# Binding a helix, loop and strand on TusB with a nanobody

The site on TusB, a sulfurtransferase complex subunit from Nitrospirota, posed a mixed chemical problem. A helix ran through a short loop into a strand, placing greasy side chains among acidic and basic ones. A binder had to cover the nonpolar surface without leaving charges or backbone groups buried and unpartnered.

Everything said here about binding comes from computed structures and outcomes, not measurements.

Target sequence: MKTLHILRKTSEPIALEAIQSDPRAAVLLIQDAVLTKGVFPVETYACREDLDARGIDRSFRPVDYNDIARLIVEYDRVITW

Starting nanobody: QVQLVESGGGLVQAGGSLRLSCAASGSISNVNFMGWYRQAPGKQRELVAAIYSNGIPFYADSVKGRFTISRDNAKNTVYLQMNSLKPGDTAVYYCNLGKWEGNTRNRYWGQGTQVTVSS

A model of the two together, with the target as the first chain:
Amino acid sequence: MKTLHILRKTSEPIALEAIQSDPRAAVLLIQDAVLTKGVFPVETYACREDLDARGIDRSFRPVDYNDIARLIVEYDRVITW
Amino acid sequence: QVQLVESGGGLVQAGGSLRLSCAASGSISNVNFMGWYRQAPGKQRELVAAIYSNGIPFYADSVKGRFTISRDNAKNTVYLQMNSLKPGDTAVYYCNLGKWEGNTRNRYWGQGTQVTVSS
């Protein structure tokens, strides 16, 4: 089972714990979560529009709305935080 | 409980067409998407097409332009029109449904329907 975790802010301890315990998980950063300064131990995506709005030109794998729609369908389970 | 009933599979010659149907019933509130995956013998299951509850579809590159997904909301039914079929399209096709249960989107699967494309 592949789980996608969608984070909306930079500090979510319960989400981080869940992500660290599942090596098949992936992370999608949206809104203020794109400001995260660290790394996750799994594949990590970030919303292109949210990165651009905040002037961030590096870090994570950028994805647009079409990519995000495809990611959401491709994962067996999606959890929003 | 979510129940998904597929129909429309079968044997068809290359270049032919088939239309798959999948009717959803049971606890079907808060549907995120309905769609189709396929699995050929010895291969991993792959996304074919999906349609969101707002009607926006998307397709795997391998079927784009040949397959069309559509939905009848009154019947809670999704369709896959498959045109210009190739032997490489031979697989078991699985209907699937994603629905939100609180903050978690779960996925449910049909039993699958065989599509066989002969040369």

Numbering is sequential along each chain, with no antibody scheme. On the target, the site comprised a helical stretch from Asn66 to Glu74, a loop at Tyr75 and Asp76, and a strand from Arg77 to Thr80. The nanobody's CDR1, CDR2 and framework faced the helix, while CDR3 reached along the loop and strand. Each candidate was made from the best design so far, called the parent, and compared with it.

## CDR3 beside the strand

The predicted effect of N106D on binding was favorable. The binder's Asn106, in CDR3, had only grazed target Asp76 and Arg77, whereas aspartate formed a salt bridge with that arginine. The swap added a complementary charge with almost no change in size, which probably explained the gain. This candidate became the parent.

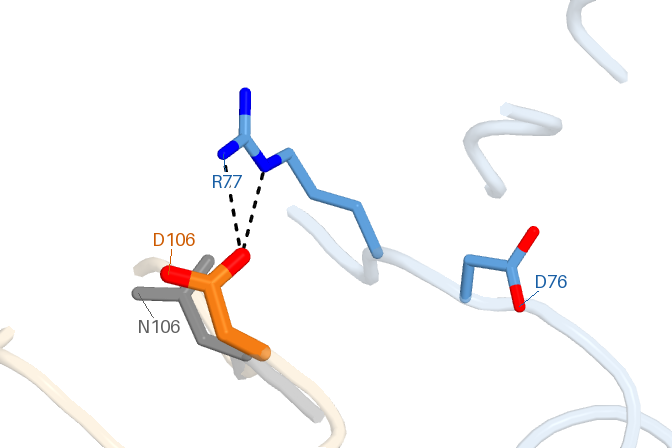
N106D beside target Asp76 and Arg77, with the old side chain gray, the new one orange and target residues blue. These views use one predicted model apiece and draw its polar contacts as dashes; a bond that most other predictions lack is treated as absent in the text.

## The face of the helix

Versus the parent, F33Y/A50N was predicted to be a far weaker binder. In CDR1, Tyr33 rested against target Val73 as phenylalanine had, but in CDR2, Asn50 largely lost alanine's contact with that valine. The binder's Leu47 also came off it, although its Tyr37 gained a hydrogen bond to target Glu74 and its Arg107 met target Tyr75. Adding polar groups around a valine may have been costly, but neither swap could be blamed individually.

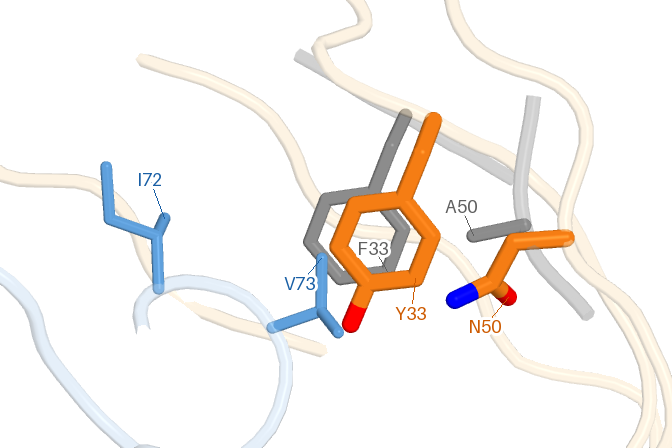
F33Y/A50N near target Ile72 and Val73.

## The loop and the flanking helix

For R107H, the affinity prediction was a decline from the parent. The binder's Arg107, in CDR3, had hydrogen bonded to the target backbone at Val73, Glu74 and Tyr75 and formed a salt bridge with target Asp76. Histidine kept most contacts but lost the salt bridge and the Glu74 bond, and a new bond from binder Asn103 to target Thr80 did not compensate. A shorter, mostly neutral side chain probably suited this electron-rich spot less well.

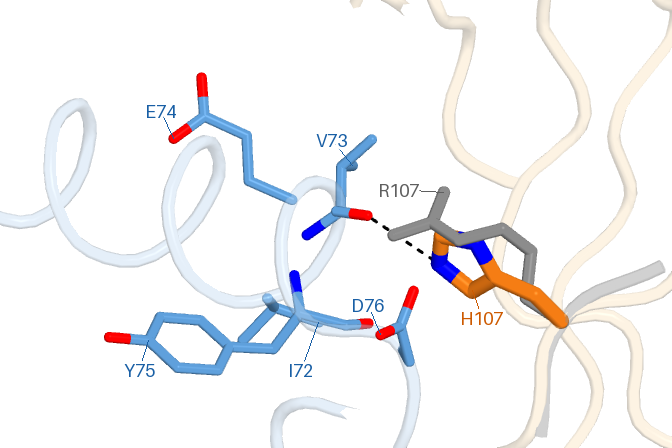
R107H against the target stretch from Ile72 to Asp76.

As a result of Y59R, predicted affinity decreased. The backbone of the binder's Tyr59, in CDR2, had hydrogen bonded to target Arg70, while the replacement made no lasting target contact. Since the lost bond belonged to the backbone, the cause was presumably indirect, perhaps a local shift or repulsion between the arginines.

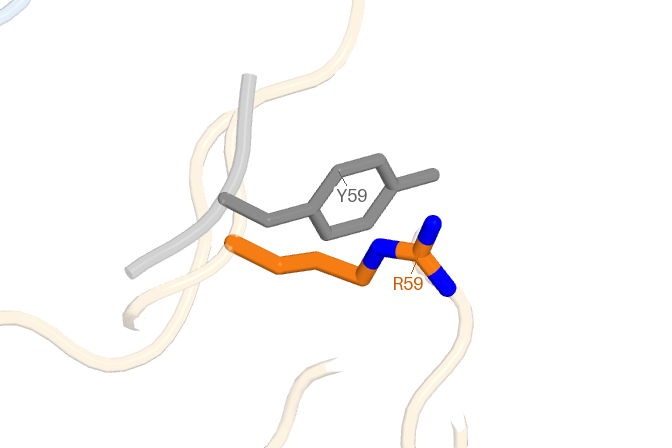
Y59R, with no target residue near enough to be drawn.

## CDR3 along the loop and strand

With T104V/R107K in the binder, predicted binding went up. Thr104 had leaned on target Arg77, and valine, similar in shape but nonpolar, reached target Ile79 as well. Lys107 kept the hydrogen bonds to the target backbone at Val73 and Glu74 and still lay against Asp76, but gave up the salt bridge and the bonds to the loop backbone. Binder Asn103 also gained a bond to target Thr80. Better nonpolar packing may have outweighed the losses, though neither swap was tested alone. Both were carried into the new parent.

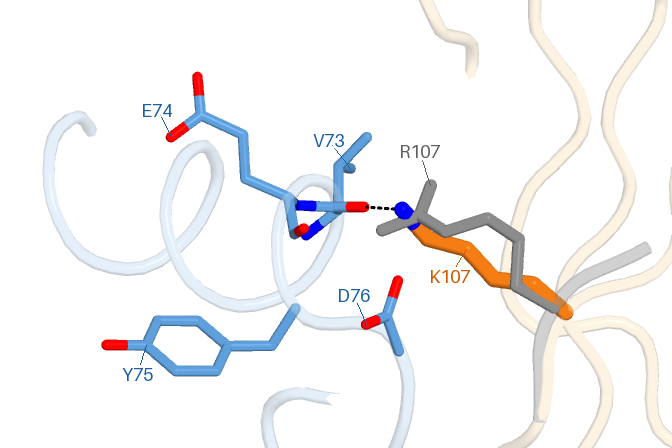
The R107K swap beside target Val73, Glu74, Tyr75 and Asp76.

The modelled effect of R105G was severely detrimental. The binder's Arg105 had hydrogen bonded to the target backbone at Ile72 and Tyr75, while lying against target Val78 and pairing with it backbone to backbone. With glycine, no reliable binding mode emerged. Carbonyls near the end of a helix often welcome a positive hydrogen bond donor, so arginine probably served as an anchor there.

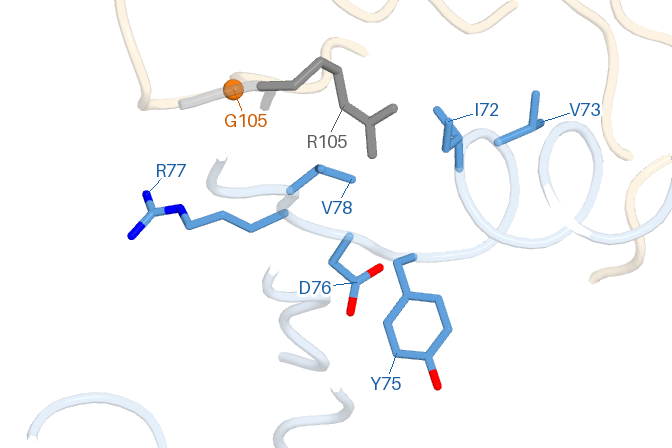
R105G laid onto the parent's pose, near target Ile72, Tyr75 and Val78.

Compared with the parent, D106E was expected to be the weaker binder. Glutamate formed the same salt bridge with target Arg77 as aspartate, so the contacts did not explain the drop. The longer side chain may have cost more to hold in place.

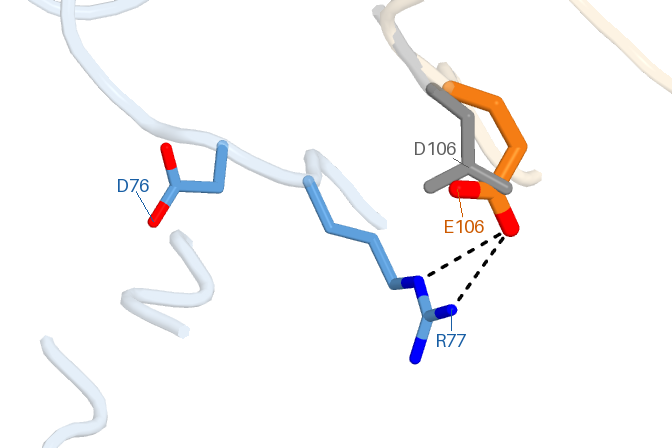
D106E beside target Asp76 and Arg77.

For R105Q/K107W, the prediction was a steep decline in affinity, and the nanobody could not be placed with confidence. The swaps removed the positive side chains that had bonded to the target backbone between Ile72 and Tyr75. Glutamine was shorter and neutral, and tryptophan much bulkier than lysine, but their effects could not be separated.

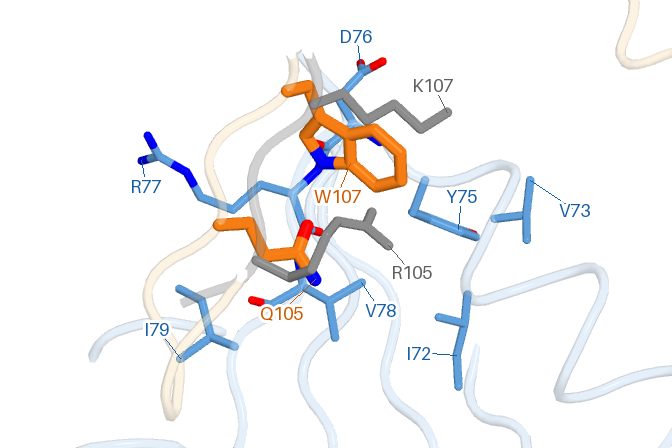
R105Q/K107W laid onto the parent's pose, along target Ile72, Val73 and Tyr75 through Ile79.

As a result of R105P, computed affinity fell sharply, leaving no trustworthy pose. Proline could not replace arginine's side-chain bonds to target Ile72 and Tyr75. It also lacked the backbone NH normally used in strand pairing, which may have undermined the link to target Val78.

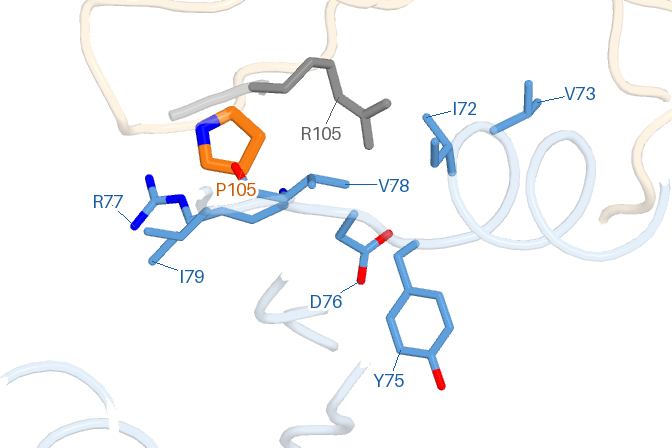
R105P laid onto the parent's pose, near target Ile72, Tyr75 and Val78.

When R105W was made, predicted binding went far down, again without a dependable pose. Tryptophan offered plenty of surface for target Val78, but not arginine's charge or its flexible reach to the target backbone. Taken with glycine and proline, this suggested that the position needed arginine's polar chemistry and that bulk was no substitute.

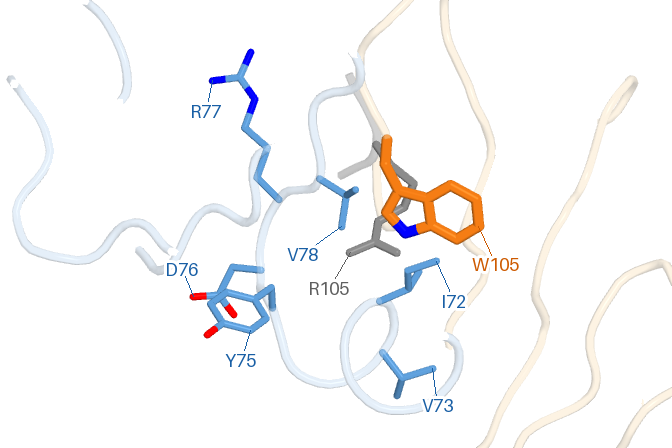
R105W near target Ile72, Tyr75 and Val78.

The predicted effect of V104I was neutral. Isoleucine lay against target Arg77 and Ile79 just as valine had. Its extra carbon apparently added nothing useful, and the parent kept valine.

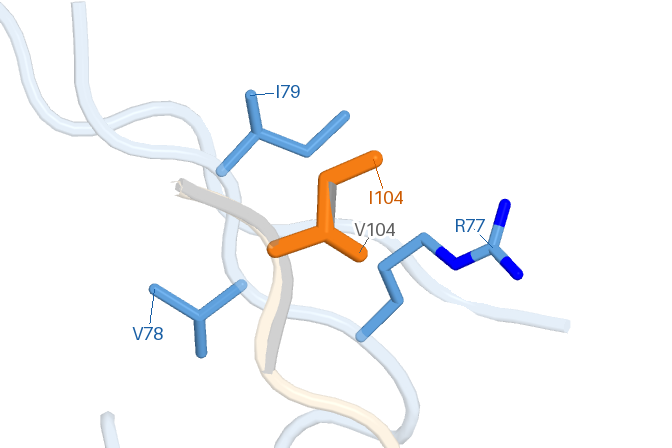
V104I against target Arg77, Val78 and Ile79.

## CDR2 against the helix

Versus the parent, A50V was predicted to be about an equally good binder. Valine made only glancing contact with target Val73, where alanine had fitted closely. In the framework, the binder's Tyr37 lost its hydrogen bond to that residue's backbone, and Leu47 lost its packing. The contacts did not explain why this cost so little, and alanine stayed.

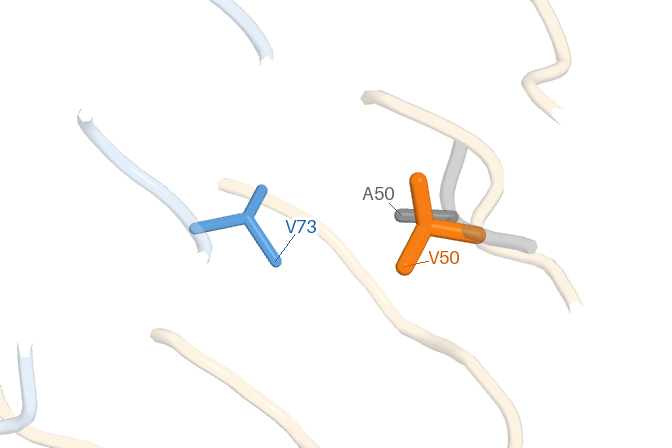
A50V beside target Val73.

For Y52S, the affinity prediction was a drop from the parent. The binder's Tyr52 had covered target Ala69 and Val73 and hydrogen bonded to the Ala69 backbone. Serine kept no consistent contact, probably because it was too short to reach this nonpolar patch.

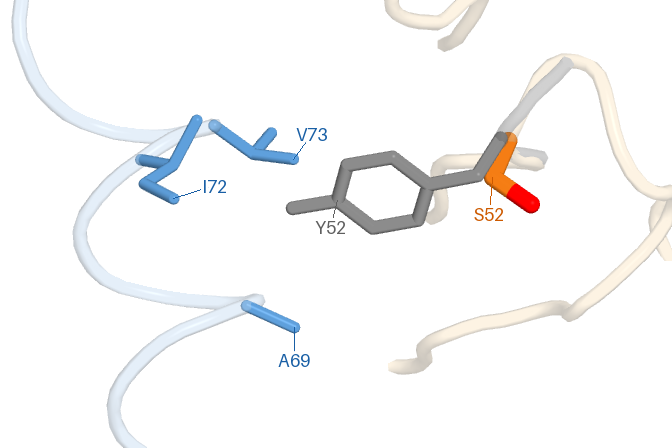
Y52S facing target Ala69, Ile72 and Val73.

## The far end of the strand

As a result of N103S, modelled affinity decreased. In CDR3, both residues paired backbone to backbone with target Thr80, but only asparagine also bonded to that backbone through its side chain. The amide's greater reach probably helped fasten CDR3 to the strand.

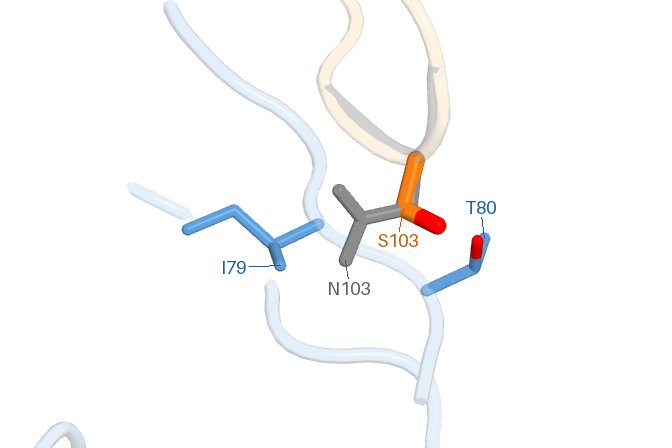
N103S beside target Ile79 and Thr80.

## Aromatic side chains around the helix

With Y52F, predicted binding went up. Phenylalanine preserved the packing on target Ala69 and Val73 while giving up the hydrogen bond to Ala69. Alongside the serine result, this suggested that the ring was what mattered. A helical carbonyl usually has a partner already, so tyrosine's bond may not have repaid the cost of stripping water from its hydroxyl. This candidate became the parent.

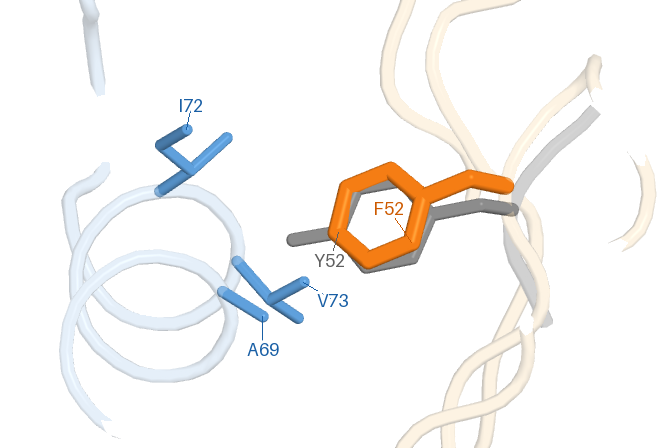
Y52F facing target Ala69, Ile72 and Val73.

The computed effect of F58Y/K107Y was strongly detrimental, and no convincing pose remained. In the parent, CDR2's Phe58 had rested on target Asn66 and Arg70, while Lys107 had bonded to the end of the target helix. Replacing that flexible, charged donor with a ring was a plausible cause, but the added hydroxyl at binder position 58 could not be ruled out.

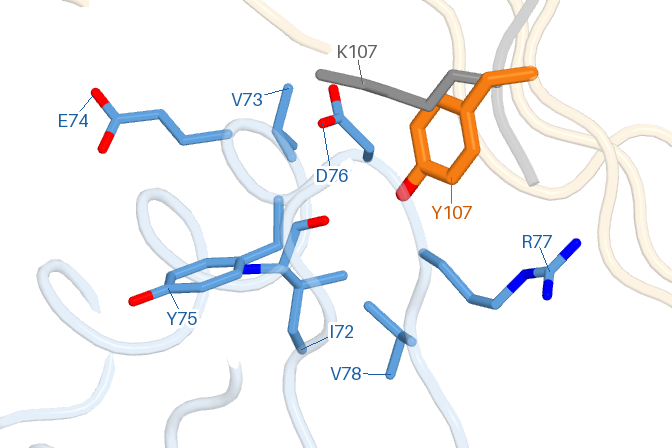
The K107Y swap laid onto the parent's pose, along target Ile72 through Val78.

Compared with the parent, F58T was expected to bind about equally well. Threonine lost the contact with target Asn66 and only brushed Arg70, suggesting that the ring contributed little at this edge of the site. The parent kept phenylalanine.

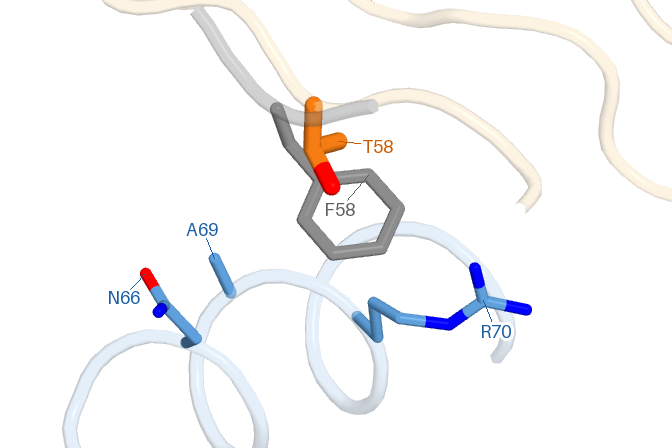
F58T near target Asn66, Ala69 and Arg70.

## The charged pair in CDR3

For D106N/K107M, predicted affinity declined from the parent. Asn106 lost the salt bridge to target Arg77, barely reaching it or Asp76. Met107 still lay against target Asp76 but could not donate lysine's hydrogen bonds to the Val73 and Glu74 backbone. Binder Asn103 gained a further bond to target Thr80. The outcome agreed with the earlier benefit of aspartate, but methionine's share was unresolved.

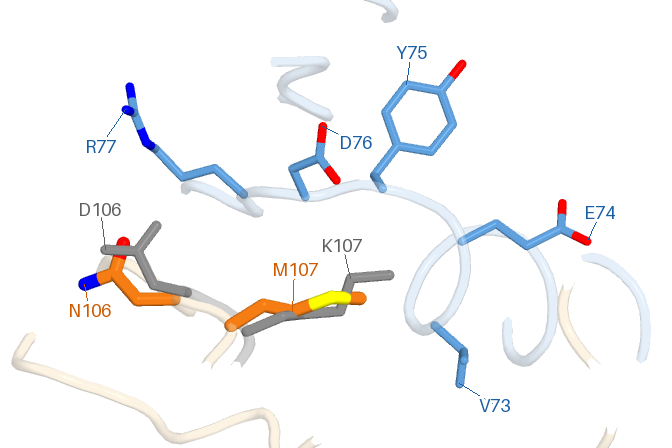
D106N/K107M beside the target stretch from Val73 to Arg77.

## What the target wants

The best design carried Y52F/T104V/N106D/R107K. It was predicted to bind far better than the starting nanobody, with a confidently modelled interface.

Final nanobody: QVQLVESGGGLVQAGGSLRLSCAASGSISNVNFMGWYRQAPGKQRELVAAIFSNGIPFYADSVKGRFTISRDNAKNTVYLQMNSLKPGDTAVYYCNLGKWEGNVRDKYWGQGTQVTVSS

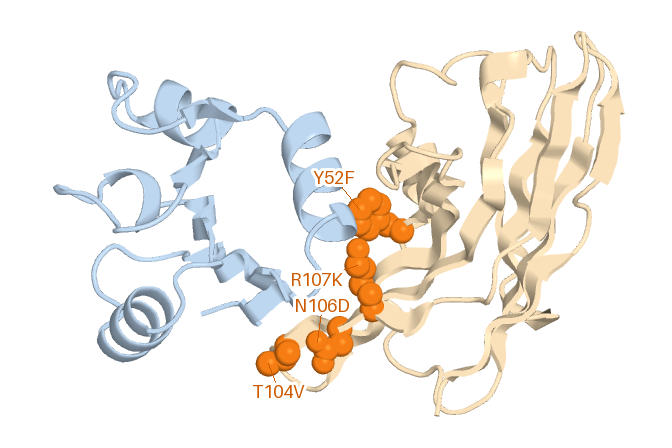
The whole final complex, with the target pale blue, the binder pale orange and the side chains that differ from the start as orange spheres.

Along the target's loop and strand, the predictions favored a precisely fitted CDR3. Its Arg105 appeared indispensable, tying the backbone at target Ile72 and Tyr75 to the strand at Val78. Around it, the preferred binder residues were Asn103 for the target's Thr80 backbone, valine or isoleucine at 104 for target Ile79, a short acid at 106 for target Arg77, and a flexible positive donor at 107 for the helix end.

On the target helix, the predictions favored nonpolar cover for Ala69 and Val73, particularly phenylalanine at binder position 52. Binder position 50 tolerated valine, and 58 tolerated threonine.

They argued against replacing the binder's Arg105, shortening 52 or 103, lengthening the acid at 106, or putting arginine at 59. Rings at 107 and added polarity at 33 and 50 also looked unfavorable, though much of that evidence came from paired swaps.